The target was a putative lactoylglutathione lyase from Deinococcaceae, assigned to the glyoxalase/bleomycin resistance protein/dioxygenase superfamily.

Target sequence, possibly one domain of the protein: MLRALETCLYADDLALAEPFYTEVLGLTLHSKVAGRHLFYQLEGSMLLIFSPAGLAQTNGVPSHSGKAGGHACLAIARDQTDGWEARLISHGLEVTRYAWGDRGESLYFHDPAGNVLELAPPSIWGILDA

Starting minibinder, 66 residues: DLYIIAQILPGFEIQQVVLRKDSKGRKRFLIVARKKDSSGRYRKYVAVIKEDENGNLTLSLLRQVN

Backbone model:
């Protein structure tokens, strides 16, 4: 049975991205290579932030690339939505809150590179223990 | 509602309040505030105050964010 192991986003300026993912979102940095990537550990998966310029150097695996405007959703507990919104606002972010009927609510915002990030409970997809 | 919020968060300077409502119309206040620690330095906090079904406001979250 397959499950998603990695989610990739792209940012031209990793030095600008790092304090956002580490300090504002409070994610645990697994490893980084200056000019190439920031790898963050999530529960049971990885969030990979790549610089497109750094990916031009191949190491024998197929290269990939993208630009700002990517999208990723990180799961939160349903009762954490208000606390996360307050935290994001406290860091000066513009946050859009959207309700999926009775299934839960999403918080949408942008990282410094213009990727659209979302925090949402798994219940928006009918997932009980995601 | 600012007066009640100030009573729930004594000693805090309220910097921002955002009102949200749940699907039943009950109010939730998302609050950015600050308070001096023992060294006299301001520390930033976030708080959530929720309205219950009887209209009472209660503190559901208070957390330092700096």
């Amino acid at each position: 049975m397959l499950r998603a192991l990695e989610t990739c986003l792209y940012a031209d300026d990793l030095a600008l991205a790092e304090p956002f993912y580490t300090e504002v979102l409070g994610l645990t940095l697994h490893s980084k290579v200056a000019g190439r990537h920031l790898f963050y550990q999530l529960e049971g998966s990885m969030l990979l932030i790549f610089s497109p310029a750094g990916l031009a150097q191949t190491n024998g695996v197929p290269s990939h690339s993208g630009k700002a405007g990517g999208h990723a959703c990180l799961a939160i507990a349903r009762d954490q939505t208000d606390g996360w919104e307050a935290r994001l606002i406290s860091h000066g972010l513009e946050v859009t809150r959207y309700a999926w009927g009775d299934r839960g609510e999403s918080l949408y915002f942008h990282d410094p590179a213009g990727n659209v990030l979302e925090l949402a409970p798994p219940s928006i997809w009918g997932i009980l223990d995601a | 509602d600012l007066y009640i919020i100030a009573q729930i968060l004594p000693g805090f300077e309220i910097q921002q309040v955002v009102l949200r409502k749940d699907s039943k119309g009950r109010k939730r206040f998302l609050i950015v505030a600050r308070k001096k620690d023992s060294s006299g330095r301001y520390r930033k906090y976030v708080a959530v105050i929720k309205e219950d079904e009887n209209g009472n406001l209660t503190l559901s979250l208070l957390r330092q964010v700096n």

All structures and binding outcomes described here were predicted computationally, not measured.

## Mutant 1: Q16V

Q16, on the binder's first strand, only grazed the target's I89. Replacing it with valine was predicted to boost binding, and the mutant became the current lead. V16 touched I89 just as lightly, so the contacts offered no clear explanation, though valine's preference for strands may have helped.

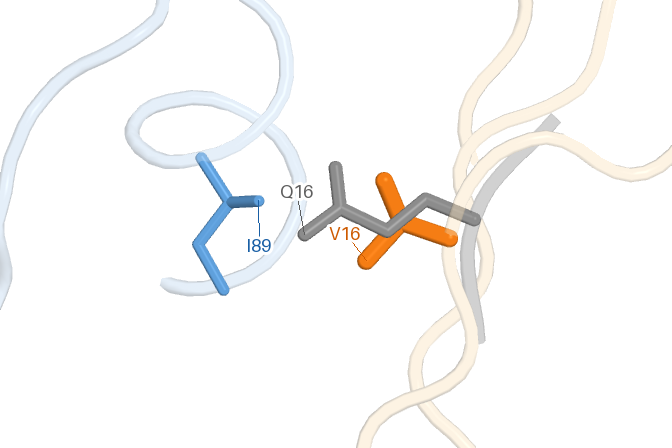
Q16V beside target I89, with the old side chain in gray, the new one in orange and the target in blue. Here and below, any dashes link polar atoms that lie close in one sampled model; a bond that most other predictions lack is treated as absent in the text.

## Mutant 2: L61Y

On the fourth strand, tyrosine replaced a leucine that brushed the target's G83. This mutant scored below the current lead. Y61 rested more fully against G83, but the added contact brought no benefit, perhaps because the ring was awkward to fit so close to the target's helix.

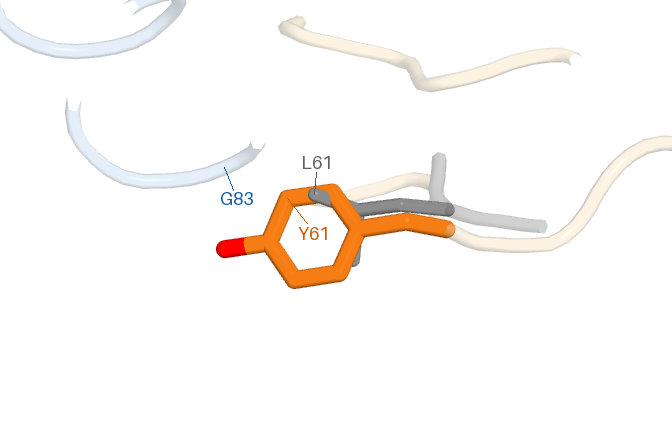
L61Y next to target G83.

## Mutant 3: R28Y/I31V/Y45H

The binder's R28, on the second strand, lay against the target's D82 and formed a salt bridge with it, while I31 and Y45 had no consistent target contact. Predicted binding was far weaker with all three mutated, and the binder could not be placed reliably. Losing the salt bridge was a plausible cause, although the mutations were not tested separately.

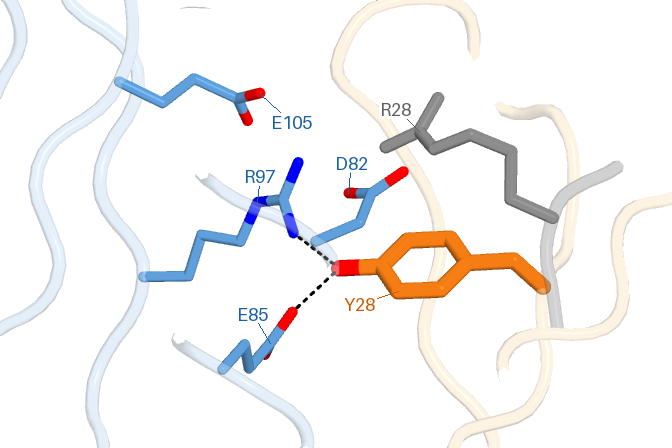
R28Y with target D82, E85, R97 and E105.

## Mutant 4: R20E/L30M/K50G

R20, on the first strand, formed a salt bridge with target E85 and leaned on target R97 despite their shared charge. The binder's L30 sat against target D82 and E85, and its K50 skimmed D82. The triple mutant came out far behind in the prediction, with no dependable binding position. Glutamate at position 20 may have repelled E85, but the other mutations could also have contributed.

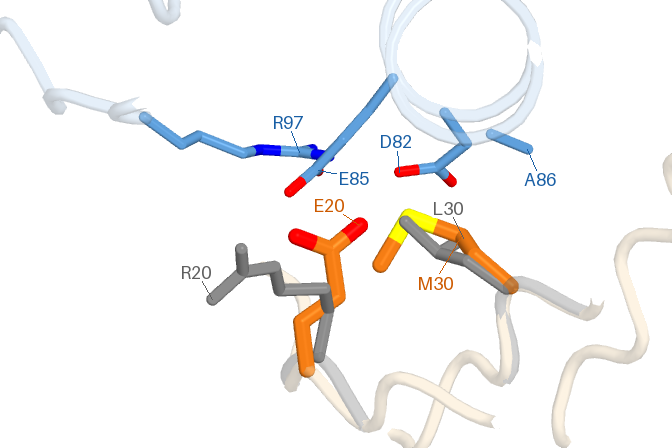
L30M and R20E overlaid on the earlier design's pose, with target D82, E85, A86 and R97.

## Mutant 5: A6S

This mutation added a hydroxyl to A6, a residue in the binder's first helix with no lasting target contact. Predicted binding was essentially unchanged, and the current lead stayed. Serine did not engage the target either.

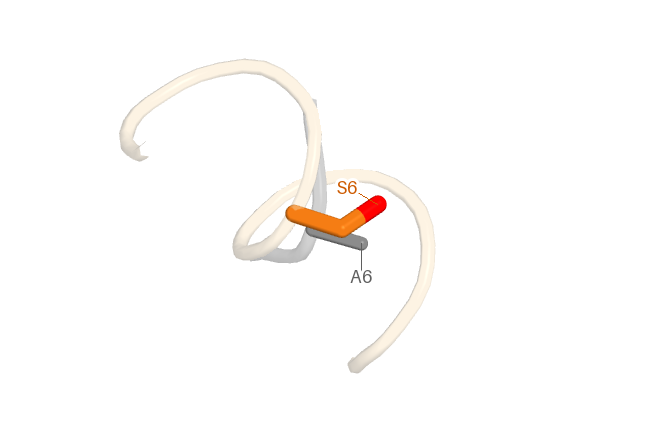
A6S, with no target residue close enough to show.

## Mutant 6: V46A

V46, on the third strand, rested on the target's A86. Trimming it to alanine was predicted to diminish binding sharply, and no well-defined complex emerged. With the surrounding residues unchanged, the smaller side chain probably left a gap in the packing.

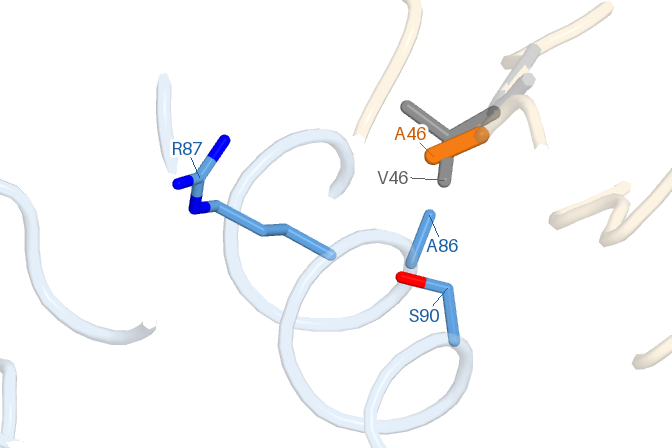
V46A with target A86, R87 and S90.

## Mutant 7: Y42W

Tryptophan replaced Y42, a third-strand residue without a consistent partner on the target. The mutant scored about level with the current lead and was not kept. The larger ring also stayed out of the interface, which likely explained the indifference.

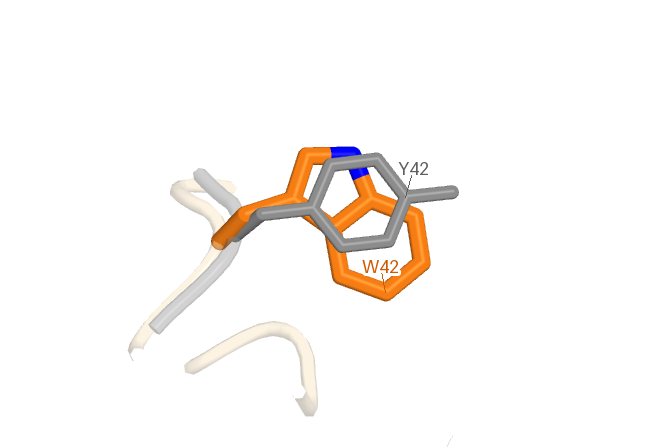
Y42W, with no target residue within drawing range.

## Mutant 8: V32A

The second strand's V32 was in contact with the target's S90. With alanine there, predicted binding was much weaker, and the binder's placement became uncertain. Shortening this side chain alone may have removed support that the rest of the face could not replace.

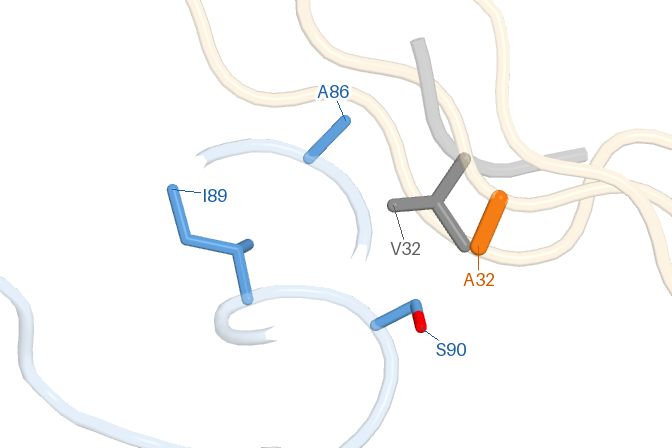
V32A with target A86, I89 and S90.

## Mutant 9: V16R/L30I/V32A

Here V32A was joined by two other mutations. Beforehand, the binder's V16 grazed target I89, L30 met target D82 and E85, and V32 met target S90. The combination scored below the current lead and was dropped.

R16 lay along target I89 and hydrogen-bonded to the backbone of target L93. I30 added target A86 to its contacts, and A32 reached both I89 and S90. The loss was smaller than with V32A alone, suggesting that one or both companions partly compensated.

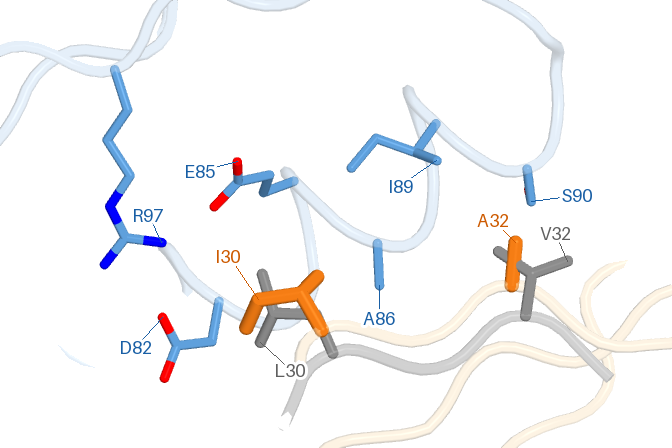
L30I and V32A with target D82, E85, A86, I89, S90 and R97.

## Mutant 10: I31V/V32A/V46A

Three binder side chains shrank together: I31, which had no stable target contact, V32, which met target S90, and V46, which met target A86. The mutant came out ahead in the prediction and became the current lead.

A32 now nestled against target I89 and S90, A46 against target A86 and R87, and V31 lightly touched A86 and S90. The binder's K44 lost its packing and hydrogen bond with S90, but the backbone of its Y45 gained a hydrogen bond to that residue. Binder V65 also settled onto R87 and bonded through its backbone to target H91.

Each alanine had been very costly alone. Together, perhaps helped by I31V, they may have made an evenly flat face that let the target's helix sit closer. Single mutations were a poor guide to this combination.

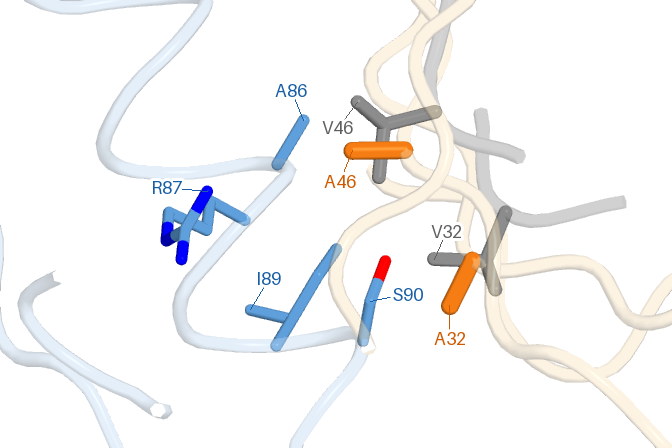
V46A and V32A with target A86, R87, I89 and S90.

## Mutant 11: L30I

In the current lead, L30 contacted the target's D82, E85 and A86. Predicted binding was stronger with isoleucine, and the mutation was carried forward. I30 had the same three partners, so the gain may have come from a subtly better fit, or from a beta-branched residue steadying the strand.

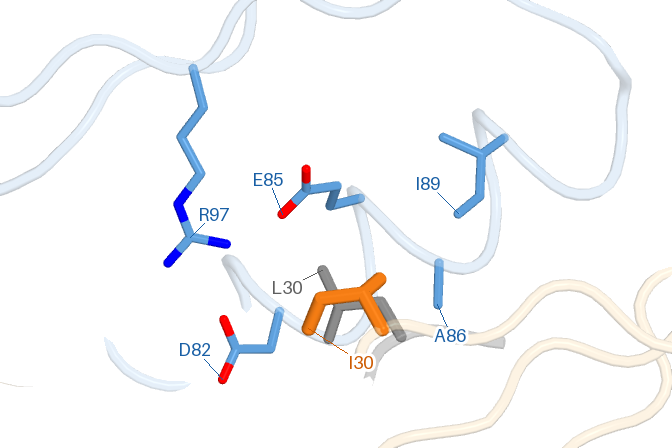
L30I with target D82, E85, A86, I89 and R97.

## Mutant 12: V18Y/R20N

Both mutations fell on the first strand, where V18 brushed target E85 and I89, and R20 paired with E85 while resting on target R97. The mutant scored far below the current lead and had no trustworthy bound arrangement. Asparagine could not supply the salt bridge, and tyrosine may have crowded the helix. Either could have been responsible.

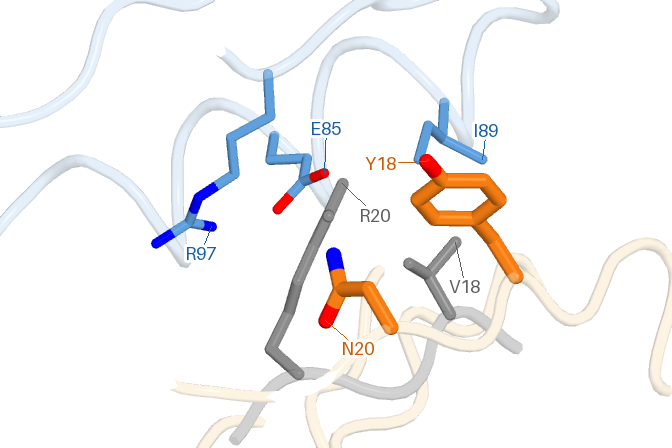
R20N and V18Y with target E85, I89 and R97.

## Mutant 13: V16R/R63E

By now V16 sat against the target's I89, while R63, on the fourth strand, had no regular target contact. Mutating the pair was predicted to boost binding, and both changes entered the current lead.

R16 kept the I89 contact and added a hydrogen bond to the backbone of target L93, a sensible use of arginine's long stem and polar tip. E63 just reached target R87, where a negative charge may have been more welcome than a positive one. Neither mutation could be credited alone.

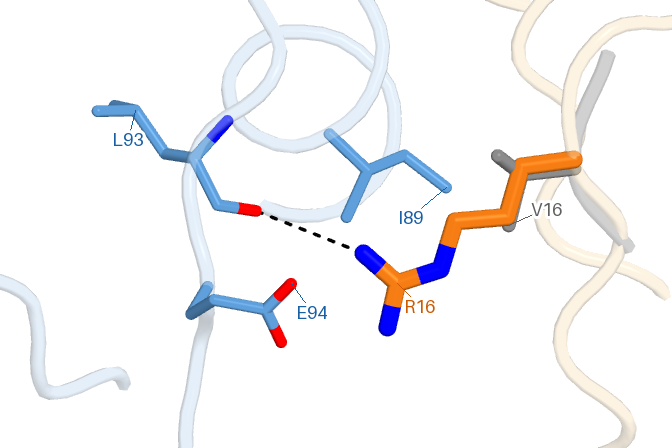
V16R with target I89, L93 and E94.

## Mutant 14: R28N/A47L

The binder's R28 still packed and paired with target D82, close to the like-charged target R97, and A47 only skimmed target A86. This double mutant came out behind in the prediction.

N28 hydrogen-bonded to D82, L47 remained at the fringe of A86, and binder E63 gained a salt bridge with target R87. The new bonds may not have made up for losing arginine's grip on D82, though a cost from leucine could not be excluded.

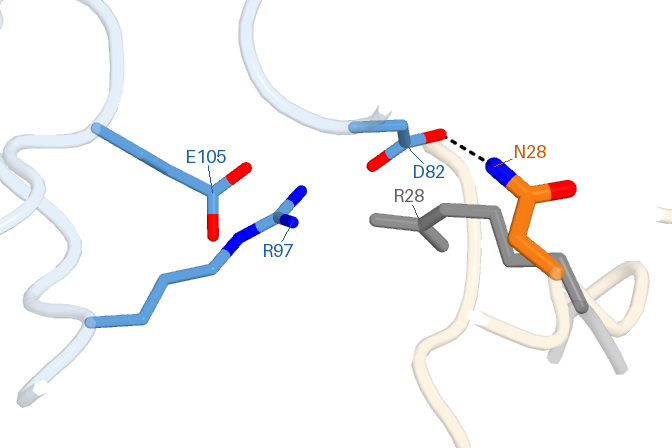
R28N with target D82, R97 and E105.

## Mutant 15: V65Y

V65, in a loop at the binder's end, lay against target R87 and H91, with its backbone hydrogen-bonded to H91. Tyrosine there made predicted binding much weaker.

Y65 contacted target S90 and H91 and hydrogen-bonded to S90, but the R87 contact and the bond to H91 were gone. So was the bond from binder Y45's backbone to S90. The bulky ring seemed to have gained its interactions at the expense of better ones.

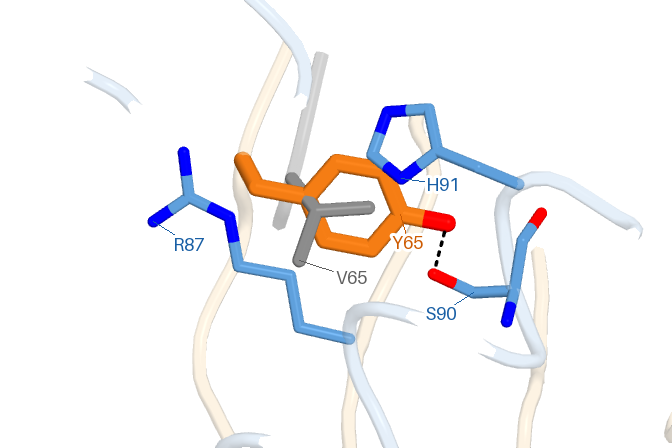
V65Y with target R87, S90 and H91.

## Mutant 16: K50R

Arginine replaced K50, a third-strand residue in marginal contact with the target's D82. The prediction was about even, so the current lead kept its lysine. R50 did form a salt bridge with D82, which possibly added little because binder R28 already paired with that aspartate.

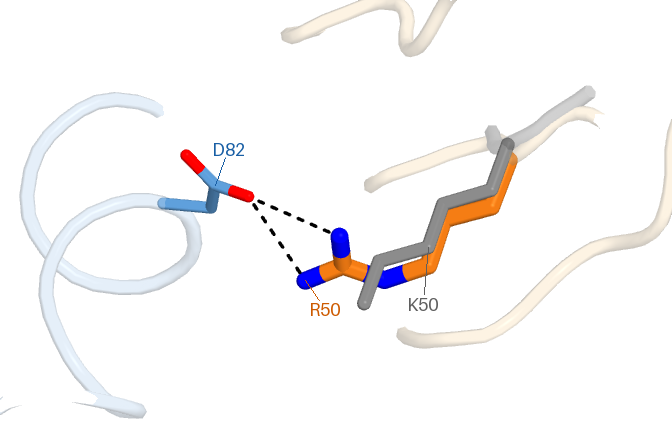
K50R next to target D82.

## Mutant 17: A33K

A33, on the second strand, made only glancing contact with the target's S90. Lysine was predicted to diminish binding greatly. K33 touched S90 just as faintly, and binder E63 gained a salt bridge with target R87, so the contacts did not explain the loss.

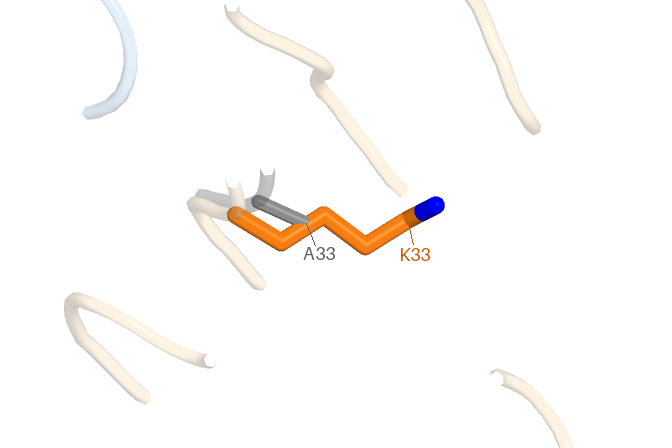
A33K, with no target residue near enough to be drawn.

## Mutant 18: V18R/A47S/K50R

All three original residues touched the target lightly: V18 at E85 and I89, A47 at A86, and K50 at D82. The mutant finished far behind the current lead in the prediction.

R18 formed a salt bridge with target E94 and R50 with target D82, while S47 still grazed A86. Since K50R alone had been neutral, suspicion fell on the other two mutations, which put polar groups in place of small nonpolar ones near the target's helix.

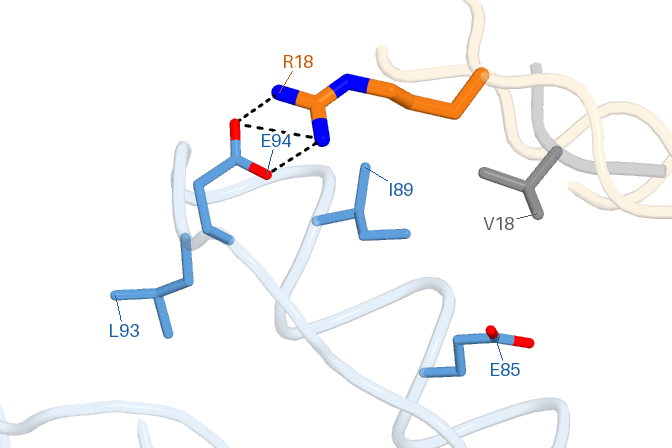
V18R with target E85, I89, L93 and E94.

## Mutant 19: R16F

Phenylalanine replaced R16, which lay along target I89 and hydrogen-bonded to the backbone of target L93. Predicted binding was far weaker. F16 could not make that bond and hardly reached I89, suggesting that a rigid ring was a poor substitute for arginine's flexible reach.

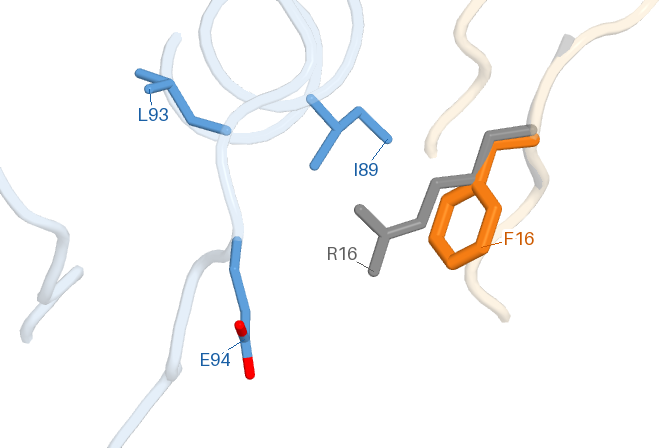
R16F with target I89, L93 and E94.

## The final design and what the target wants

The best design was mutant 13, which scored far above the starting binder in the prediction. Relative to the start, it carried Q16R/L30I/I31V/V32A/V46A/R63E.

Final sequence: DLYIIAQILPGFEIQRVVLRKDSKGRKRFIVAARKKDSSGRYRKYAAVIKEDENGNLTLSLLEQVN

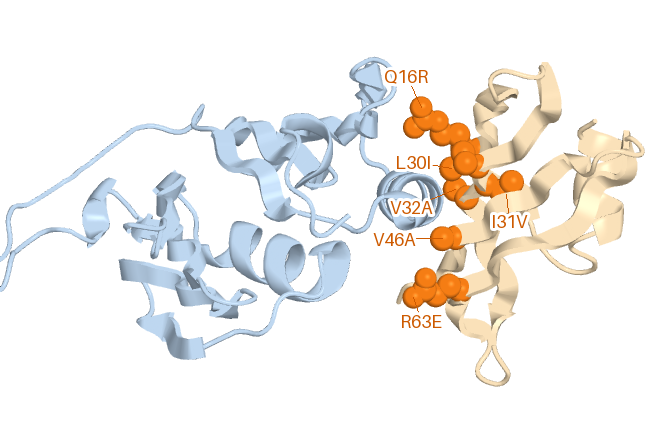
The final complex, with the target in pale blue, the binder in pale orange and side chains that differ from the start as orange spheres.

The confidently predicted interface laid the binder's strands across the target's helix from D82 to H91. At its center, the predictions favored a flat, nonpolar face: isoleucine at binder position 30, valine retained at 48, and alanines at 32 and 46. Those alanines helped only when introduced together, alongside V31. Their arrival coincided with hydrogen bonds from the binder's backbone at Y45 and V65 to target S90 and H91, respectively.

Around that center, the predictions favored arginines on the binder: R28 paired with target D82, R20 with target E85, and R16 reaching across target I89 to the backbone of L93. Every mutant that replaced one of these fell behind, though usually with other mutations present.

The predictions argued against aromatic rings at binder positions 16, 61 and 65, lysine at 33, and shrinking only one of positions 32 and 46. Extra salt bridges were no guarantee of improvement. In these models, the target rewarded a close fit along its helix, with small side chains in the middle and long, charged ones at the edges.